Designing a nanobody against a Paenibacillaceae nitroreductase family protein

The target is a nitroreductase family protein from Paenibacillaceae: MKLADYLMDWRNVTQFQDRPVARELVLEVLNDAVWAPNHGLREPWRFVYVDQEGMQAMRQLQQPSPAHLLIIAKEDEDPHRRDEDLAAVCCLVANFELLAREKRLGTRRSMPDWIYDPELRKRFGIRPNERIAVVLDLGHIDPAADGTPAAADRISLELL

The starting nanobody, numbered sequentially along its chain, is: QVQLAESGGGLVQAGGSLRLSCAASGRSLSEYNMGWFRQAPGKERDFVAGILASNGTTYYADSVKGRFTITRDNYKNTLYLQMDSLKPEDTAVYYCKGLQVSPETFDTVSVWGQGTLVTVSS

The predicted pose of the binder on its target:
């Protein structure tokens, strides 16, 4: 399957198989994904893989999923570098989602309000100079799963 | 904790060849995505070539594709960069890099060697 085929079918997965996600599979995909472009080779990312103890909290915060991965961005004090670093983290996330799809590991990306909650940040080990950039819910998907095109998804251009 | 040491740099005439070596110790190279980077005077460190831990797939910067070849020997725990058809613009300090997401912590581990100088004269 070519990369273009993945891009055309790339969307947030709403339905995962009732099947556990192996920690080693997530690591394999992450190890490939960290080759994302990043200015100054700063590698401004960190990851929190939610273990069984964290899963109880996640049930109240996210839609059901076999696994969760928090993508952490380091926040430089310089606003220009901060923007570059967040862009690099977004590139990493895009890489991860495409590489995961190749292995039939689906993702559901979100930026929910709870990622800013001070108590939950502490619970997940988020440092003062870091932020949760996105939450990825992870689960296996059926290769024959309905990839119905988002026919209502149209690009709108507004002149200002 | 992996440690990396480059060797094989030197002075070479344009059109010549060199082979760089990166010996690893402490951990197996097979655990890391491995790469070569280079830094020309006054410039930032740039990607040259890489090889994935997962399947051995190789990647090259456009400027070196077809001239440079990255290989690894897991038995000798050594990464190589064969550089053919060298040009003066290839002059730089070349660095070996290991990159891994730690299986224990999910932290990214990035390890660099000390560098080896390659000078290509016209």

All structures and binding effects described here are computed predictions, not experimental measurements.

What happens with the binder replacements N33->D in CDR1 and V101->L and T108->Q in CDR3? Predicted binding is greatly reduced, so the starting design remains the incumbent, the best so far. Originally, N33 hydrogen-bonds to the backbone of target N31 and rests against target W35, while V101 nestles among target L30, N31, V34 and F47. The new design cannot be placed reliably, leaving the cause unclear.

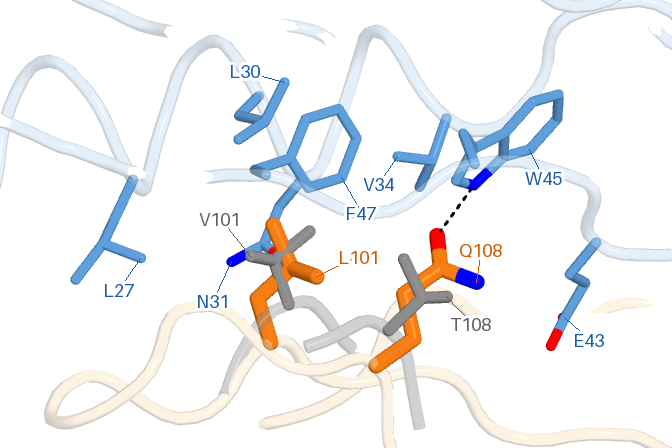
Binder V101->L and T108->Q near target L30, V34 and W45, with old side chains gray, new ones orange and target residues blue. Here and below, any dashes link polar atoms that lie close in one sampled model; the description keeps to bonds found in a majority of the models.

How does the binder fare with N33->T, F106->A and T108->Y? The calculation strongly disfavors it. Binder F106 normally lies against target R23, L27, L30, F47 and Y49, where a helix meets a strand. Alanine probably cannot cover this largely hydrophobic patch, but no dependable complex emerges to confirm that.

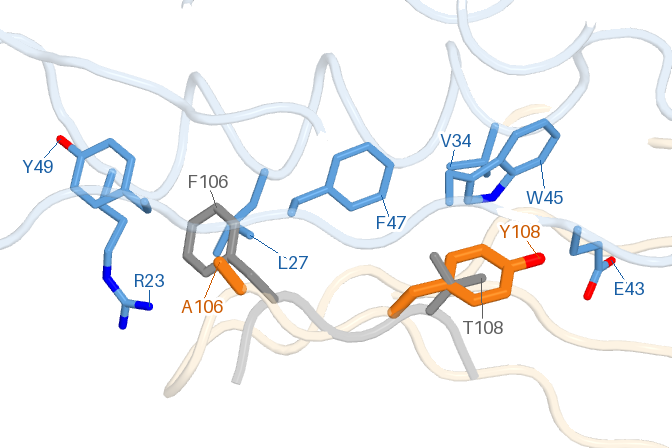
Binder F106->A and T108->Y near target L27, W45, F47 and Y49.

What do S102->D, E104->R and V109->T do in CDR3? They are expected to hurt. Binder position 104 loses its backbone hydrogen bond to target R23, which may contribute. Position 102 still only grazes target L27, and 109 makes no lasting contact either way.

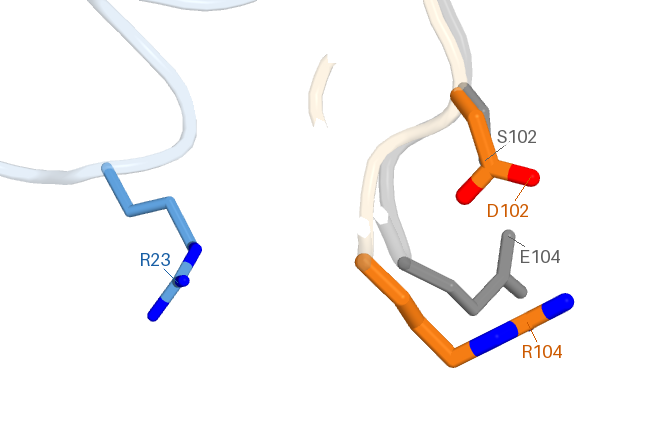
Binder E104->R and S102->D beside target R23.

What if binder S102->D and E104->R come with Q100->R instead? Predicted binding is essentially unchanged, and the incumbent stays. Position 100 still just brushes target N31, and binder V101 slips off target F47. This time R104 keeps the backbone bond to target R23, so arginine need not break it.

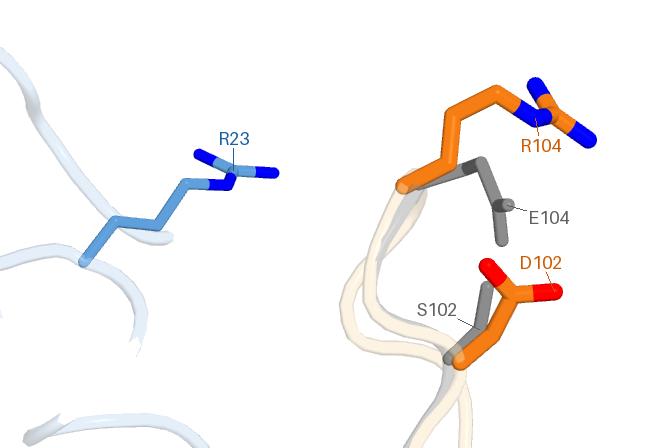
Target R23 with binder replacements E104->R and S102->D.

How do L52->I in CDR2 and T108->N in CDR3 perform? The pair is predicted to boost binding and is carried forward. Either side chain at 52 leans on target W35. T108 only skimmed the surface, whereas N108 hydrogen-bonds to target E43 and W45 and sits against the latter. These polar contacts plausibly explain the gain, although binder F106 loses touch with target F47.

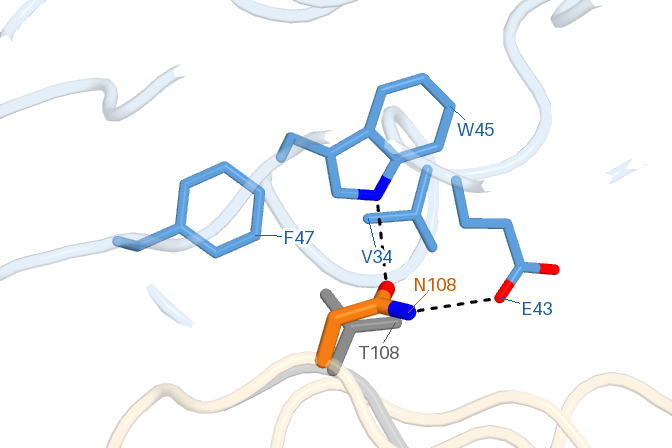
Binder T108->N among target V34, E43, W45 and F47.

What follows from binder S28->D, Y59->E and the reversal I52->L? The calculation favors this design, which becomes the incumbent. L52 retains the contact with target W35, E59 now brushes that residue, and position 28 remains without a stable partner. Such small contact changes do not explain the improvement.

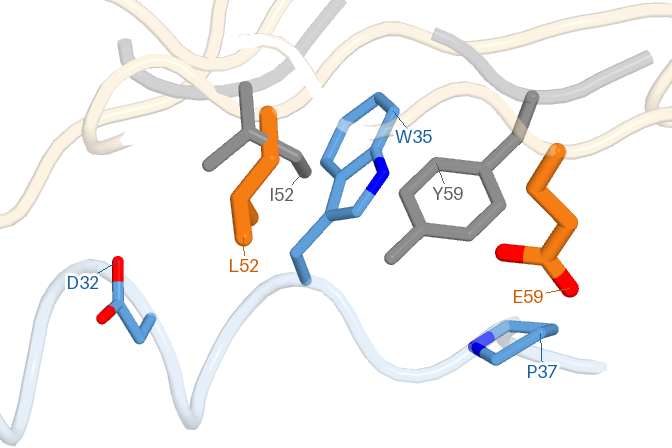
Binder I52->L and Y59->E near target D32, W35 and P37.

What is the effect of binder N33->G, S54->A and P103->F? They are predicted to diminish binding sharply. F103 adds packing against target R23, E24 and L27, while A54 meets target E28 and bonds to target D32 through backbone instead of a hydroxyl. Glycine at 33, however, gives up the bond to target N31 and most contact with target W35, losses that may outweigh the additions.

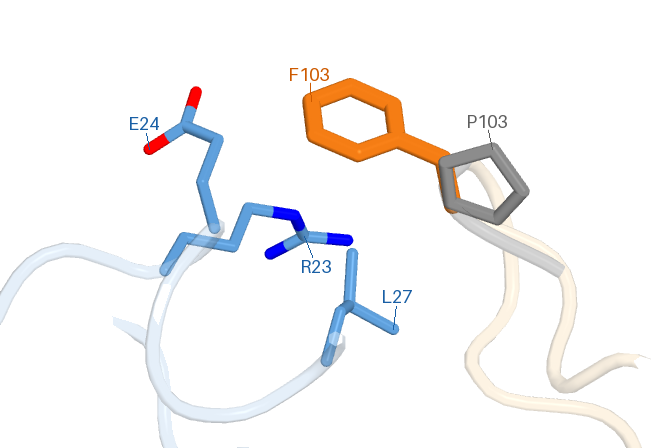
Binder P103->F beside target R23, E24 and L27.

Where do K97->I and F106->W leave the binder? Predicted binding is about the same, so neither is adopted here. The larger W106 additionally reaches target V26, F47 and L69 and forms a backbone hydrogen bond with that F47. Meanwhile, the salt bridge from K97 to target E43 disappears, as does the bond from binder E104 to target R23. Gains and losses may cancel.

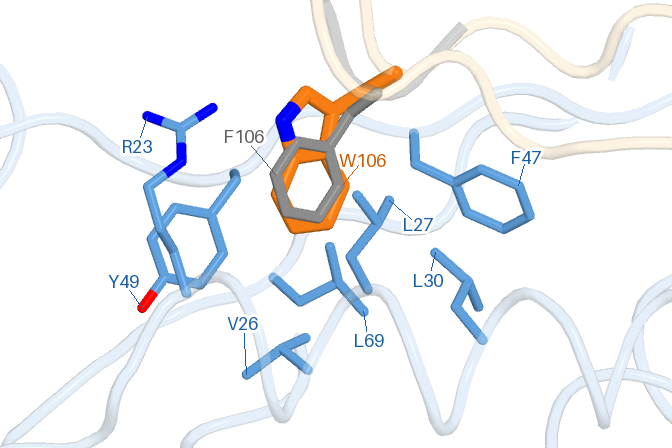
Binder F106->W among target R23, V26, L27, L30, F47, Y49 and L69.

What about binder L52->A, L99->T, P103->L and N108->Y? This set is expected to hurt considerably. A52 still meets target W35, and L103 gains target E24 and L27. But the smaller, polar T99 loses leucine's packing against target V34, W35 and E43, and Y108, though well packed, no longer hydrogen-bonds to target W45. Binder V101 and W112 also lose contacts, suggesting a wider disturbance.

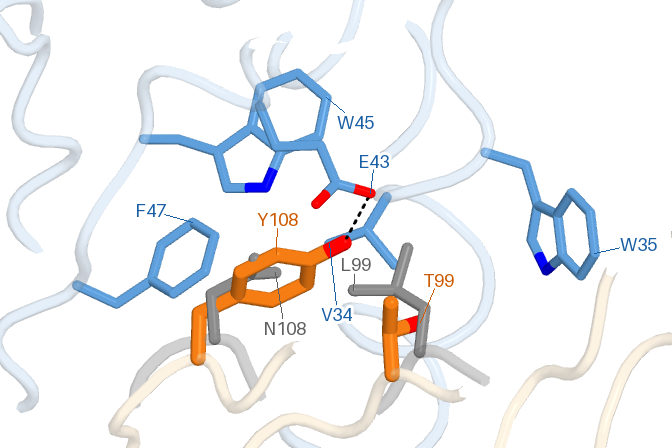
Binder N108->Y and L99->T near target V34, W35, E43 and W45.

How does CDR3 respond to F106->L and S110->G? Predicted binding is reduced. Of the patch that phenylalanine covered, L106 retains only target Y49. G110 lacks the hydroxyl that bonded to target E43, and binder N108 loses its bond to that glutamate too. Either the smaller hydrophobic footprint or the missing bonds could be responsible.

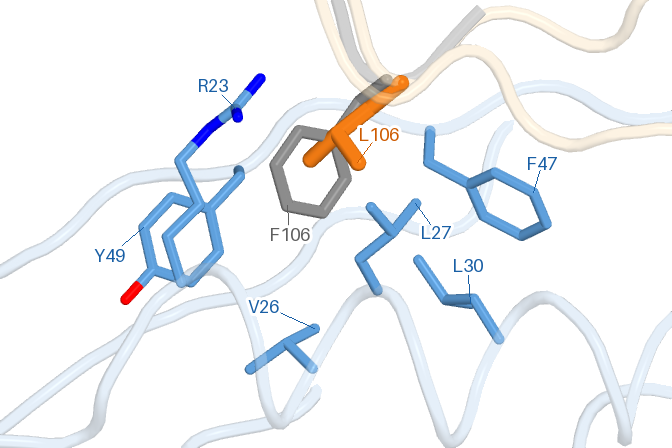
Binder F106->L with target R23, L27, L30 and Y49.

What comes of N33->E and G35->F in CDR1? The design is heavily disfavored by the calculation. In the incumbent, binder N33 and G35 both lie near target W35, so a longer acid and a bulky ring might crowd it. This is conjecture, since the design finds no trustworthy binding arrangement.

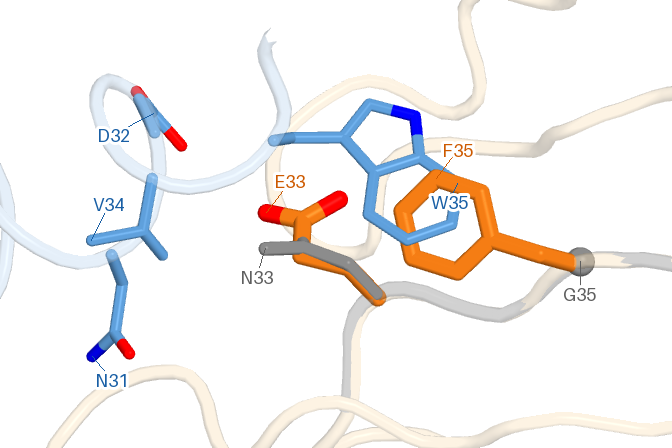
Binder N33->E and G35->F, overlaid on the incumbent's pose, near target N31, D32, V34 and W35.

How do binder L52->I, N55->T, L99->I and N108->I compare with the incumbent? They are predicted to diminish binding. Position 52 stays on target W35 and 55 stays unengaged, but I99 loses target V34. I108 trades hydrogen bonds to target E43 and W45 for nonpolar contact, apparently a poor exchange.

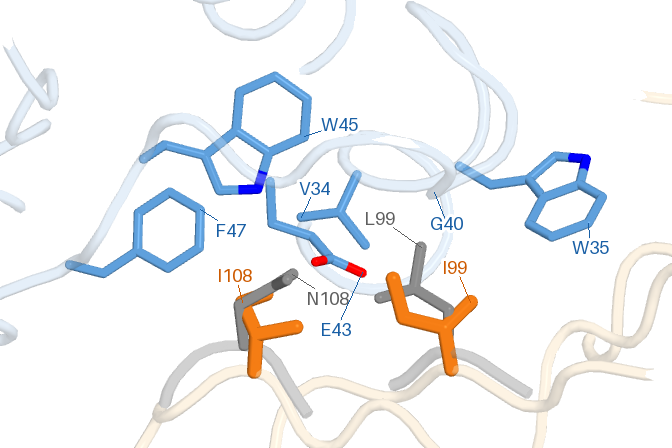
Binder N108->I and L99->I near target V34, W35, G40, E43 and W45.

And if binder L99->I and N108->I accompany E31->D and V109->I? Predicted binding is much reduced. I108 again cannot supply side-chain hydrogen bonds, neither it nor I99 now rests against target E43, and binder V101 loses target F47. Positions 31 and 109 make no persistent contact before or after, so the steeper drop is only partly explained.

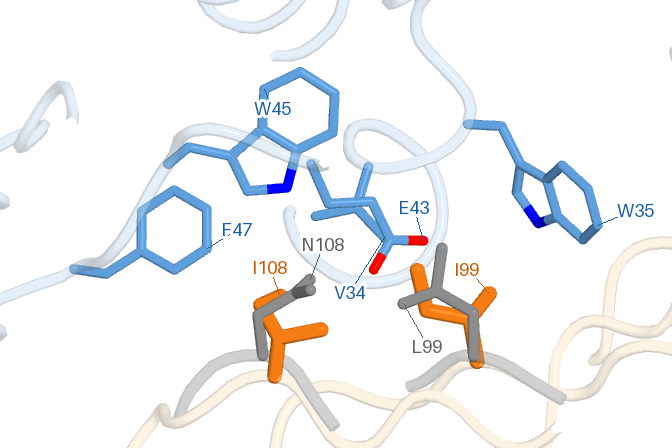
Target V34, W35, E43, W45 and F47 around binder N108->I and L99->I.

What results from G35->R in CDR1 with G50->W in CDR2? The pair is expected to hurt badly. Both binder glycines lightly touch target W35, and their lack of side chains probably leaves room for its ring. No reliable complex is obtained with the larger residues.

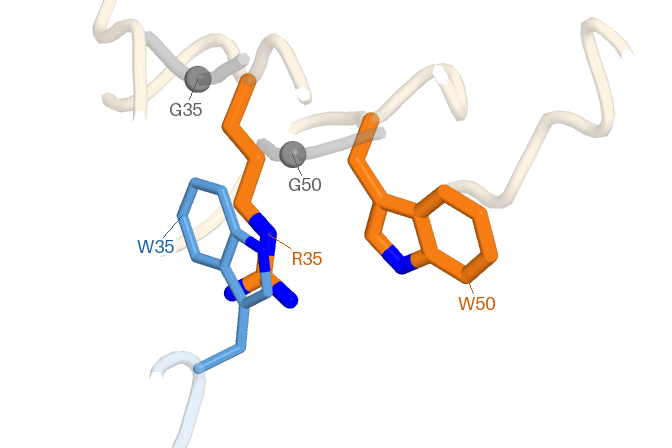
Binder G35->R and G50->W around target W35.

What happens when binder K97->I and F106->W join Q100->R and N108->T? Predicted binding is improved, making this the incumbent. W106 extends to target V26 and L69, I97 exchanges the salt bridge for contact with target G40, and R100 only grazes target N31. Unlike the starting threonine, T108 hydrogen-bonds to target W45 while resting against target E43. Because K97->I and F106->W were neutral as a pair, the gain seems to need R100, T108 or both.

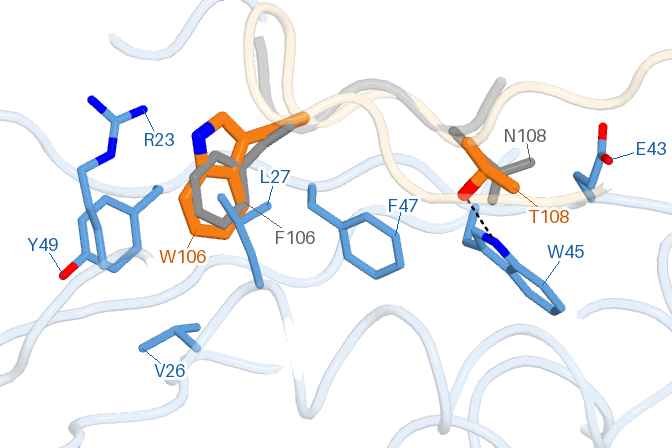
Binder F106->W and N108->T near target V26, L27, E43, W45 and Y49.

This last design is the best overall, strongly favored by the calculation over the start, and its interface is confidently predicted. It carries binder S28->D, Y59->E, K97->I, Q100->R and F106->W: QVQLAESGGGLVQAGGSLRLSCAASGRDLSEYNMGWFRQAPGKERDFVAGILASNGTTEYADSVKGRFTITRDNYKNTLYLQMDSLKPEDTAVYYCIGLRVSPETWDTVSVWGQGTLVTVSS

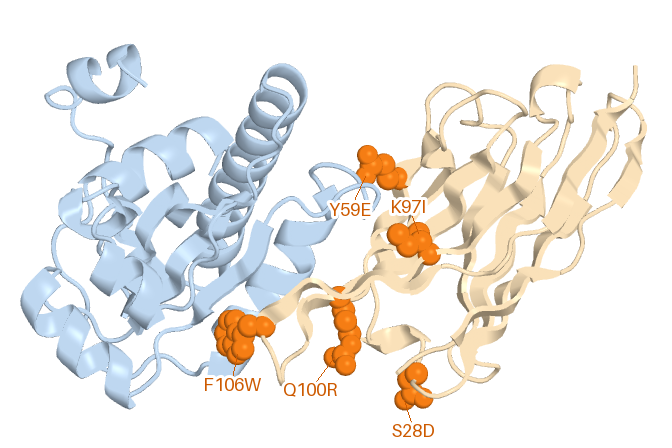
The final complex, with the target pale blue, the binder pale orange and side chains that differ from the start as orange spheres.

The predictions favor a large aromatic at binder 106, covering the patch around target L27, L30 and Y49, with aliphatic binder L99 and V101 against target V34. They favor small polar side chains at binder 108 and 110, bonding to target W45 and E43. Around target W35, the preferred binder keeps N33, L52 and glycines at 35 and 50, with S54 bonding to target D32. In the final model, binder E59 bonds to target H39, while framework F37 and W112 cover target L41.

The calculation disfavors designs that shrink binder 106, replace N33 or L99, fill the glycine positions with bulk, or put isoleucine or tyrosine at 108. Since these replacements always came in combination, each individual preference remains an inference.